Biochemist: The target is acylphosphatase from Candidatus Beckwithbacteria: MKIIVSGRIQGVGFRYWLKGKFMELGIDGKVWNNDDGTVGVEFSAGSDPSKKLLGMLKQGPPLARVDKVTILKE

The starting nanobody is: QVQLVESGGGLVQAGGSLRLSCAASGSGFRVIGKGWYRQAPGKERELVAAIYSDGSTKYADSVKGRFTISRDNAKNTVYLQMNSLKPEDTAVYYCNFRTLYRSGKVMVFSSYWGKGTPVTVSS

Modelled complex:
Amino acid sequence: MKIIVSGRIQGVGFRYWLKGKFMELGIDGKVWNNDDGTVGVEFSAGSDPSKKLLGMLKQGPPLARVDKVTILKE
Amino acid sequence: QVQLVESGGGLVQAGGSLRLSCAASGSGFRVIGKGWYRQAPGKERELVAAIYSDGSTKYADSVKGRFTISRDNAKNTVYLQMNSLKPEDTAVYYCNFRTLYRSGKVMVFSSYWGKGTPVTVSS
């Protein structure tokens, strides 16, 4: 699954927060900052832990304002 | 390449103790966490305990106060001390090493898993 997160999400600890969620849920993946201010996230889909992670991405860490979560693949 | 070898599992009576060990062979990886997971038949794999590079730990609620995770960084080894074992702890226990690779704007999180060591707790 490949996702783009839009909002005030760079510089608010988003990647570190997501590191904790990957470790907690036992999910491997990638996270990156895009030049347009969005954050990209990629992880395996179709399991209960990955469904939980998708829900968490819509919320984000406390300092983030998540405006939109766009699923690009799967 | 990292290969993980678990040991210390087996059959034990309720109330007993076991100590699991997991040693990694290989080198050159930035390890950001080590942990133990378990899977009972017909259930999903669940986190039991994790220890992170800063020494902080996390435990599943079901094992808090009974299990202790520890590590020996010089031997690239993680341990799980399991005390006051219950039949509900019966599962295959897997060790897990987590690595981080960072290249500029990209962070990649990868896992290496052991083959598992069975633990059976009889009543």

Structural biologist: The structures here are computed rather than measured, so every effect on binding is a prediction too.

Biochemist: Numbering sequentially along each chain, the binder's Arg98 in CDR3 rests against target Met23 and forms a salt bridge with target Asp28. How would R98F change the interaction?

Structural biologist: It is predicted to strengthen it greatly. Phe98 gives up the salt bridge but lies against both Phe22 and Met23 on a target helix, suggesting that covering this hydrophobic patch is worth more than the charge pair. Binder Glu44 also gains a salt bridge to target Lys52, and binder Val106 reaches target Lys30. This candidate becomes the parent sequence.

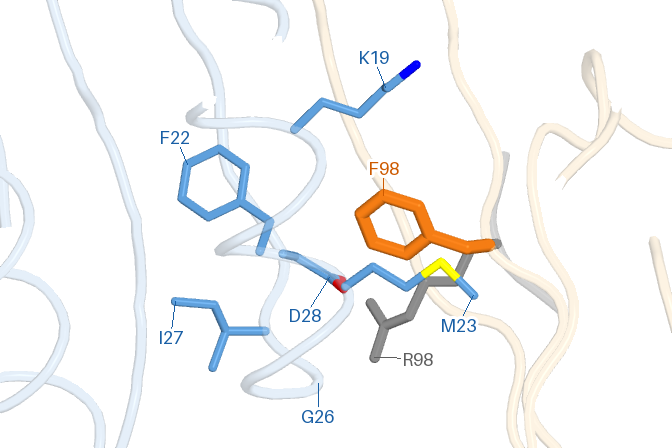
R98F, with the old side chain gray, the new one orange, and target residues including Phe22, Met23 and Asp28 blue. In every panel, a dashed line is a polar contact in that particular model; the description keeps to bonds found in a majority of the models.

Biochemist: Binder Phe29, in CDR1, has no lasting contact with the target. Does F29P make this a better binder?

Structural biologist: Yes, the prediction is that it does, and the replacement is kept. Pro29 makes no lasting contact either, so the interface doesn't explain the gain. Proline restricts the backbone and may steady the loop.

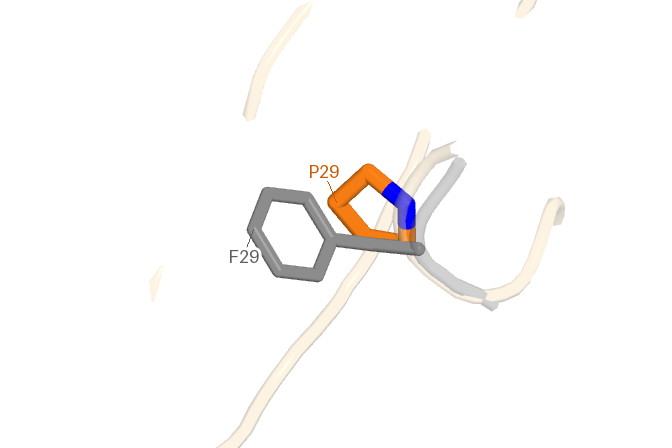
F29P, with no target residue near enough to be drawn.

Biochemist: Binder Val108, in CDR3, leans on target Lys30. With V108F, does the binder become less sticky?

Structural biologist: Yes, it is expected to be less sticky, so valine stays. Phe108 meets the same lysine and finds no new partner. This stretch pairs with a target strand, and a compact, beta-branched residue probably suits it better.

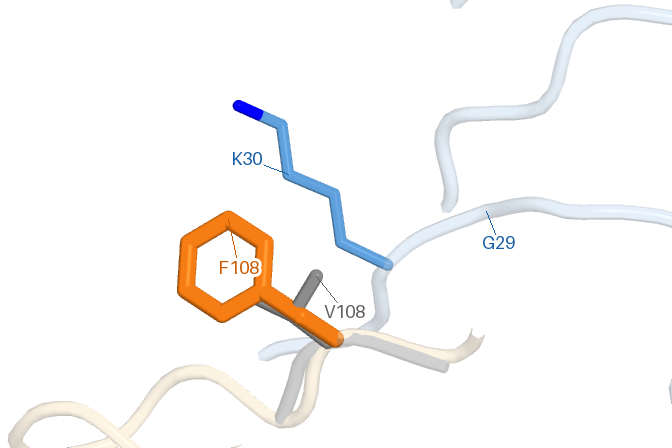
V108F beside target Gly29 and Lys30.

Biochemist: Binder Ser110, in CDR3, only grazes target Asp28. Categorise S110K: affinity-enhancing, affinity-reducing or affinity-neutral.

Structural biologist: Affinity-neutral, as modelled. Lys110 lies along Asp28 and forms a salt bridge with it, while binder Leu47 picks up target Glu24. The cost of desolvating the charges and ordering a flexible lysine may cancel the benefit. The parent sequence keeps serine.

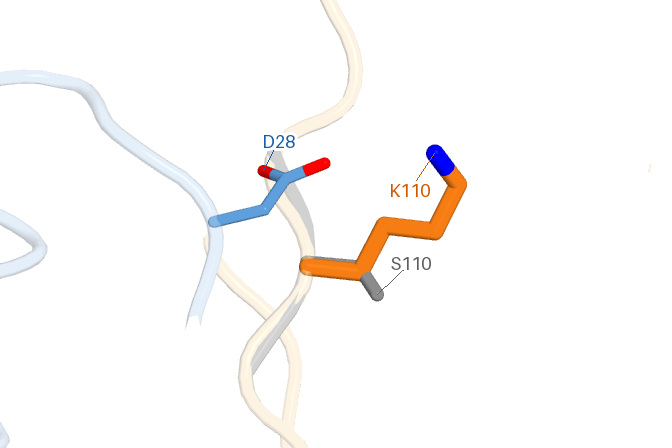
S110K beside target Asp28.

Biochemist: Binder Phe98 covers target Phe22 and Met23. How would F98I change the interaction?

Structural biologist: It would weaken it sharply, by the prediction. Ile98 holds on to Met23 but loses Phe22. Hydrophobicity alone seems insufficient: the position appears to need the reach and flat face of the ring. Phe98 stays.

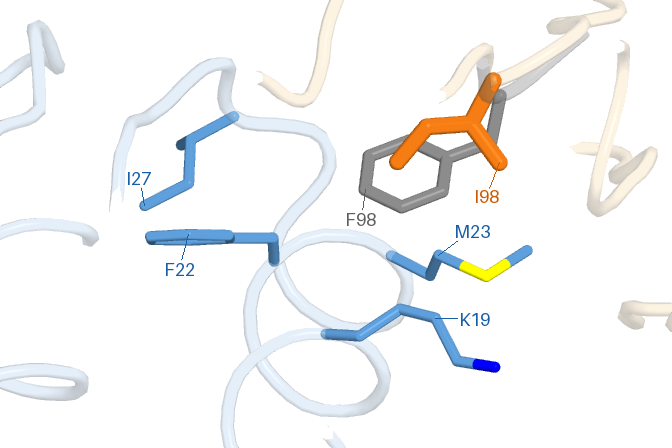
F98I with target Lys19, Phe22, Met23 and Ile27.

Biochemist: Binder Ile51, in CDR2, makes no consistent target contact. Does I51A make a better binder?

Structural biologist: No, it is predicted to make a worse one, and it is dropped. Ala51 doesn't engage the target either, so contacts offer no explanation. This isoleucine usually points into a nanobody's core, and shortening it may leave the fold less well supported.

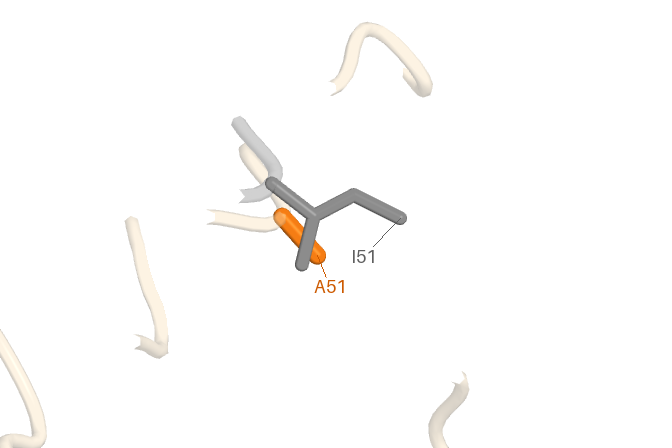
I51A, with no target residue within drawing range.

Biochemist: Binder Gly33 in CDR1 brushes target Met23, while binder Asp54 in CDR2 has no stable partner on the target. With G33A+D54G, does the binder become less sticky?

Structural biologist: No, it is computed to be stickier, and both replacements enter the parent sequence. In this candidate Ala33 still only brushes Met23 and Gly54 has no stable partner, so the cause is unclear. Alanine might stiffen the backbone, or glycine ease a turn, but neither can be credited separately.

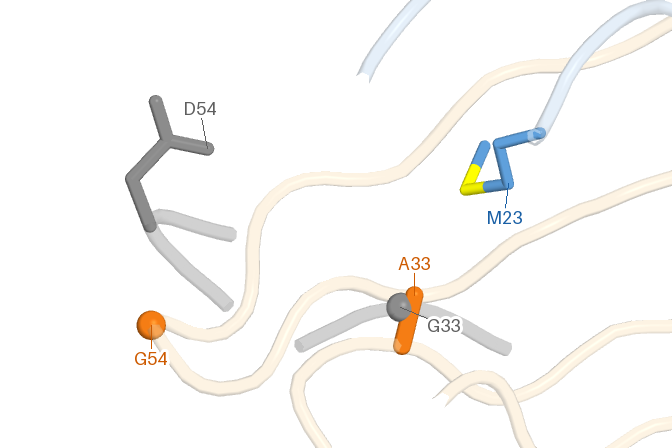
G33A+D54G, with target Met23.

Biochemist: Binder Arg102, in CDR3, sits near another positive charge, target Arg15. Does R102P count as affinity-enhancing, affinity-reducing or affinity-neutral?

Structural biologist: Affinity-reducing, in the prediction. Pro102 removes the like-charge pairing but forms no persistent contact itself, although binder Ala50 now meets target Met23. Proline may constrain this loop unfavorably, outweighing any relief from repulsion. Arg102 is retained.

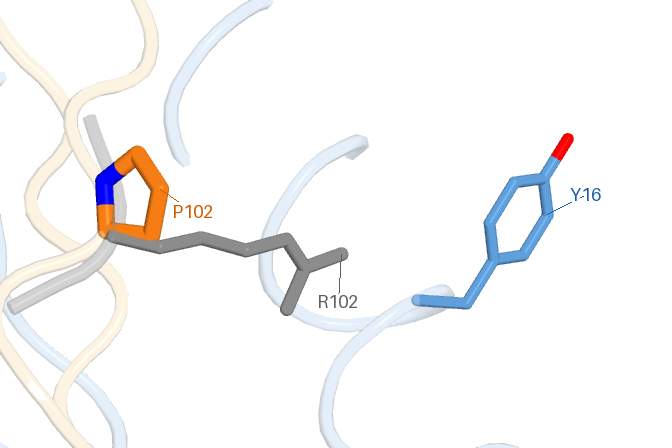
R102P near target Tyr16.

Biochemist: Back at binder Phe98, which sits against target Phe22 and Met23, how would F98Y change the interaction?

Structural biologist: It would be expected to weaken it. Tyr98 keeps Met23 and hydrogen-bonds to the backbone of target Ile27, but loses Phe22, and binder Trp113 comes away from target Gly26. Accommodating the hydroxyl probably shifts the ring. Arginine, isoleucine and tyrosine all miss Phe22 and all fare worse than phenylalanine, which stays.

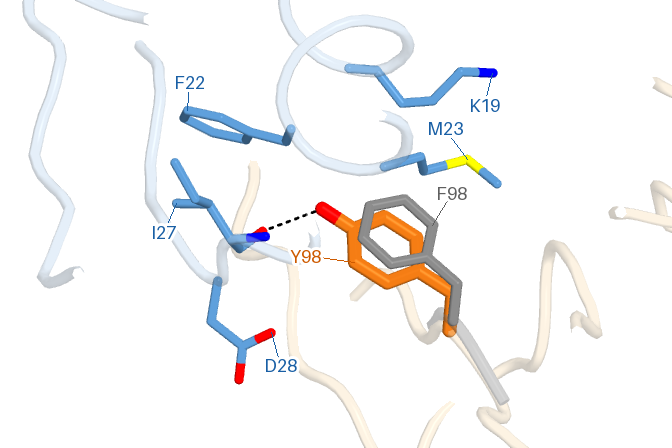
F98Y among target residues including Phe22, Met23 and Ile27.

Biochemist: Binder Ser111, in CDR3, hydrogen-bonds to target Asp28 through both its side chain and its backbone. Does S111H make a better binder?

Structural biologist: Yes, as modelled, it does. His111 keeps its backbone bond to Asp28, hydrogen-bonds to the backbone of target Phe22, and nestles against target Met23, Gly26, Ile27 and Asp28. The imidazole seems to fill space that serine leaves open while still satisfying a polar partner. Binder Phe98 also reaches target Lys19, though binder Tyr37 and Glu44 lose their packing against target Gly26 and Asp48, respectively. His111 is carried forward.

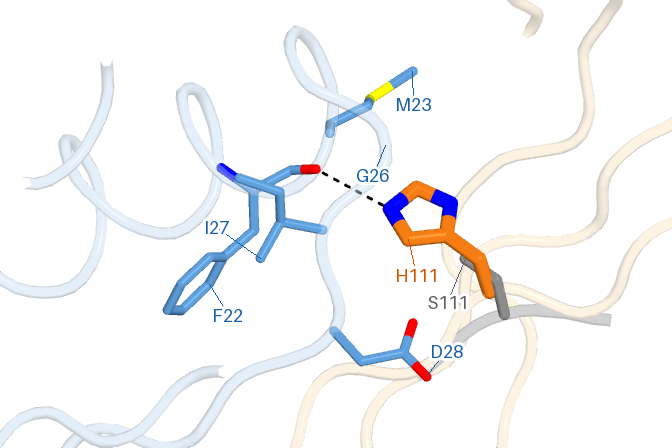
S111H with target Phe22, Met23, Gly26, Ile27 and Asp28.

Biochemist: Binder His111 now bonds to target Phe22 and Asp28 and fits against Met23 and the adjoining target loop. With H111W, does the binder become less sticky?

Structural biologist: Yes, it is predicted to be far less sticky, so histidine stays. Trp111 preserves the hydrogen bonds and most of the packing, losing only that against Asp28. This hardly explains so large a drop, but the bigger ring may fit with strain.

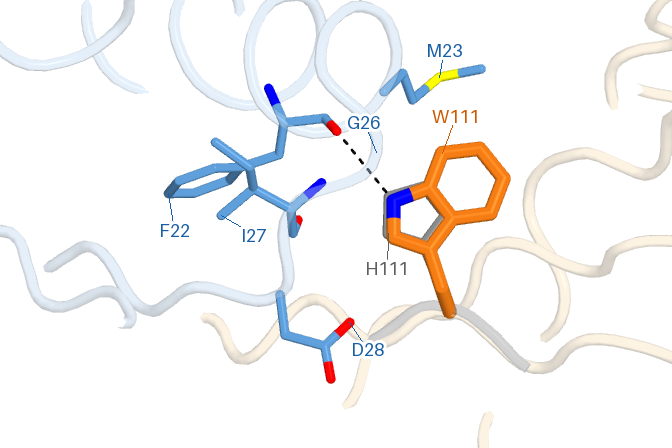
H111W against target Phe22, Met23 and the Gly26 to Asp28 loop.

Biochemist: Binder Tyr52, in CDR2, just skims target Met23, and binder His111 occupies that same niche between helix and loop. Categorise the effect of Y52R+H111D on affinity.

Structural biologist: Strongly affinity-reducing, as computed, and neither replacement is kept. The candidate cannot be placed reliably on the target, so its contacts are unknown. Asp111 might be repelled by target Asp28, but Arg52 could also be responsible.

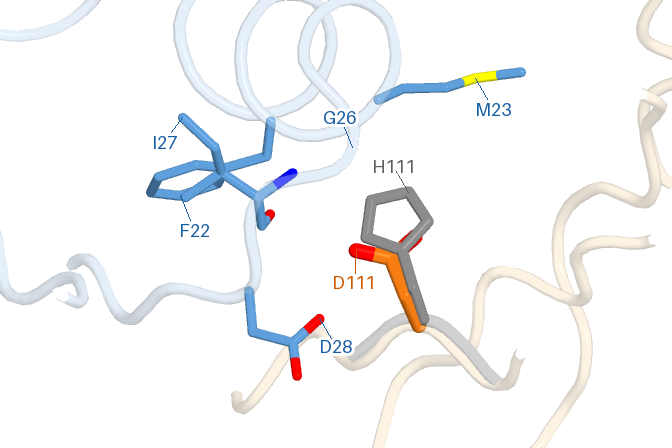
H111D laid onto the earlier design's pose, with target residues including Phe22, Met23 and Asp28.

Biochemist: Binder His111 lies against the acidic target Asp28 and bonds to the backbone of target Phe22. How would H111R change the interaction?

Structural biologist: It would greatly weaken the modelled interaction. Arg111 keeps the backbone bond to Asp28 but forms no salt bridge. Its side chain bonds to the backbone of target Met23 instead, and packs only against target Gly26. Binder Ala33, Phe98 and Val106 lose touch with target Met23, Lys19 and Lys30, respectively, although the backbone of binder Lys105 gains a hydrogen bond to target Arg15. As with tryptophan, the side chain is probably too large for the niche. The parent sequence is unchanged.

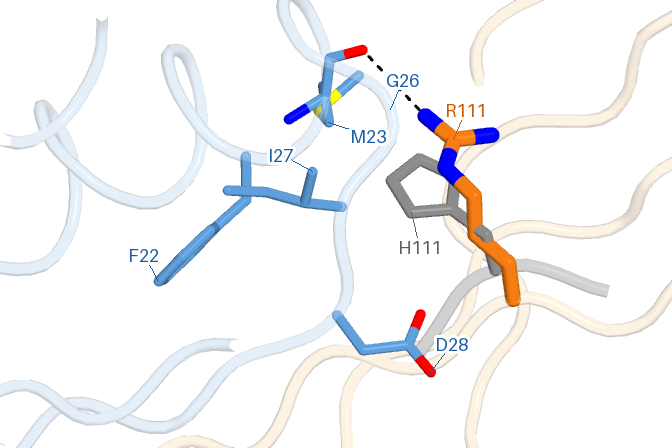
H111R with target Phe22, Met23, Gly26, Ile27 and Asp28.

Biochemist: Binder Phe109, in CDR3, rests on target Lys19 and Phe22 and pairs backbone to backbone with target Gly29. Does F109Y make a better binder?

Structural biologist: No, its predicted binding is about the same. Tyr109 reproduces those contacts, while binder Met107 loses its packing against target Val31. The hydroxyl seems tolerated here, unlike at position 98, but brings no evident benefit. Phe109 remains.

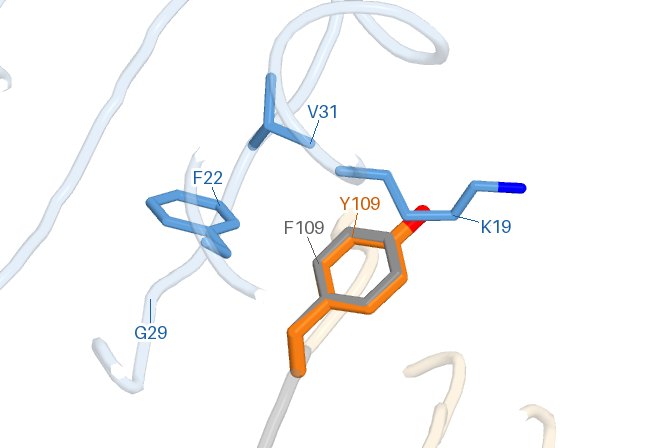
F109Y with target Lys19, Phe22, Gly29 and Val31.

Biochemist: Binder Tyr52 lightly touches target Met23. Binder Met107, in CDR3, lies against target Arg15 and Val31 and shares a backbone hydrogen bond with the latter. With Y52W+M107L, does the binder become less sticky?

Structural biologist: No, it is expected to be about equally sticky. Trp52 settles against target Lys19 and Met23, and binder Tyr37 gains packing against Met23 too. Leu107 keeps its hold on Val31 but no longer reaches Arg15. A gain may offset a loss, or both replacements may be neutral. Neither is adopted.

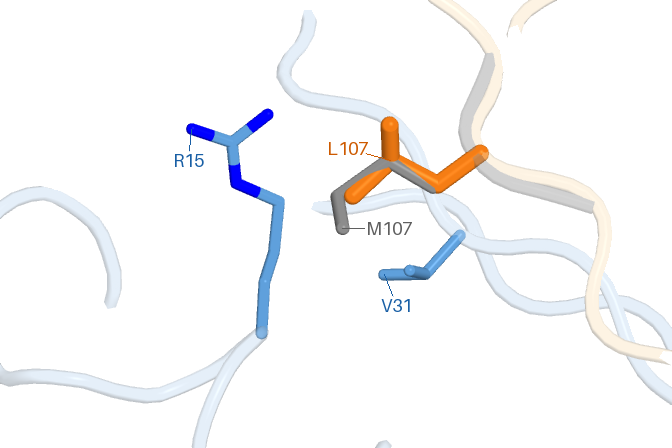
M107L beside target Arg15 and Val31.

Biochemist: Binder Val106, in CDR3, contacts target Lys30 and Trp32. Is V106I affinity-enhancing, affinity-reducing or affinity-neutral?

Structural biologist: Affinity-neutral, by the prediction. Ile106 touches the same residues, so its extra carbon apparently adds little. Valine stays.

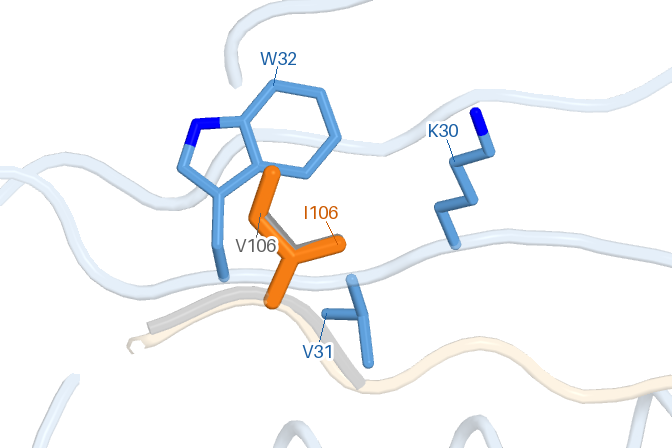
V106I with target Lys30, Val31 and Trp32.

Biochemist: Which candidate comes out best overall?

Structural biologist: The one carrying F29P+G33A+D54G+R98F+S111H. It is predicted to bind far better than the starting nanobody, and its interface is modelled with confidence.

Its sequence is: QVQLVESGGGLVQAGGSLRLSCAASGSGPRVIAKGWYRQAPGKERELVAAIYSGGSTKYADSVKGRFTISRDNAKNTVYLQMNSLKPEDTAVYYCNFFTLYRSGKVMVFSHYWGKGTPVTVSS

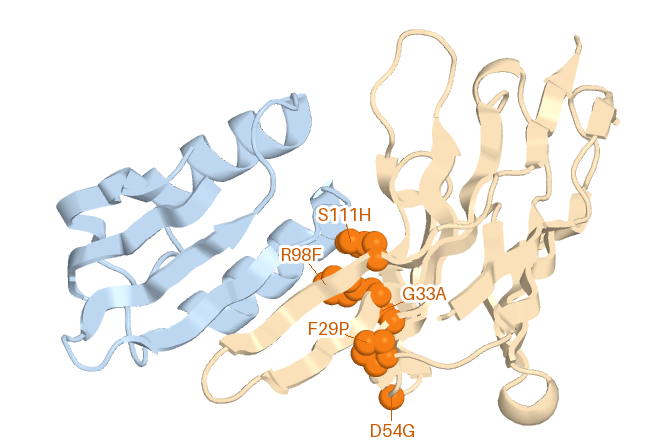
The whole final complex, with the target pale blue, the binder pale orange, and side chains that differ from the start as orange spheres.

Biochemist: What does this target want from a binder?

Structural biologist: The predictions favor a CDR3 that pairs with a target strand while covering the neighboring helix. The backbones of binder Met107 and Phe109 bond to target Val31 and Gly29. Along that stretch, binder position 106 accepts valine or isoleucine, 108 prefers valine to phenylalanine, and 109 takes phenylalanine or tyrosine.

The clearest preferences are for phenylalanine at binder position 98, spanning target Lys19, Phe22 and Met23, and histidine at 111, bonding to the backbone of target Phe22 while fitting against the Gly26 to Asp28 loop. Around them, binder Tyr37 and Arg45 hydrogen-bond to the target backbone, and binder Glu44 and Lys105 form salt bridges with target Lys52 and Asp35. Elsewhere in the binder, the predictions favor Pro29, Ile51, and Ala33 together with Gly54, possibly for reasons of conformation.

They disfavor arginine, isoleucine or tyrosine at 98, tryptophan or arginine at 111, proline at 102, and Arg52 combined with Asp111. Near target Asp28, a close fit appears to do more for predicted binding than an opposite charge.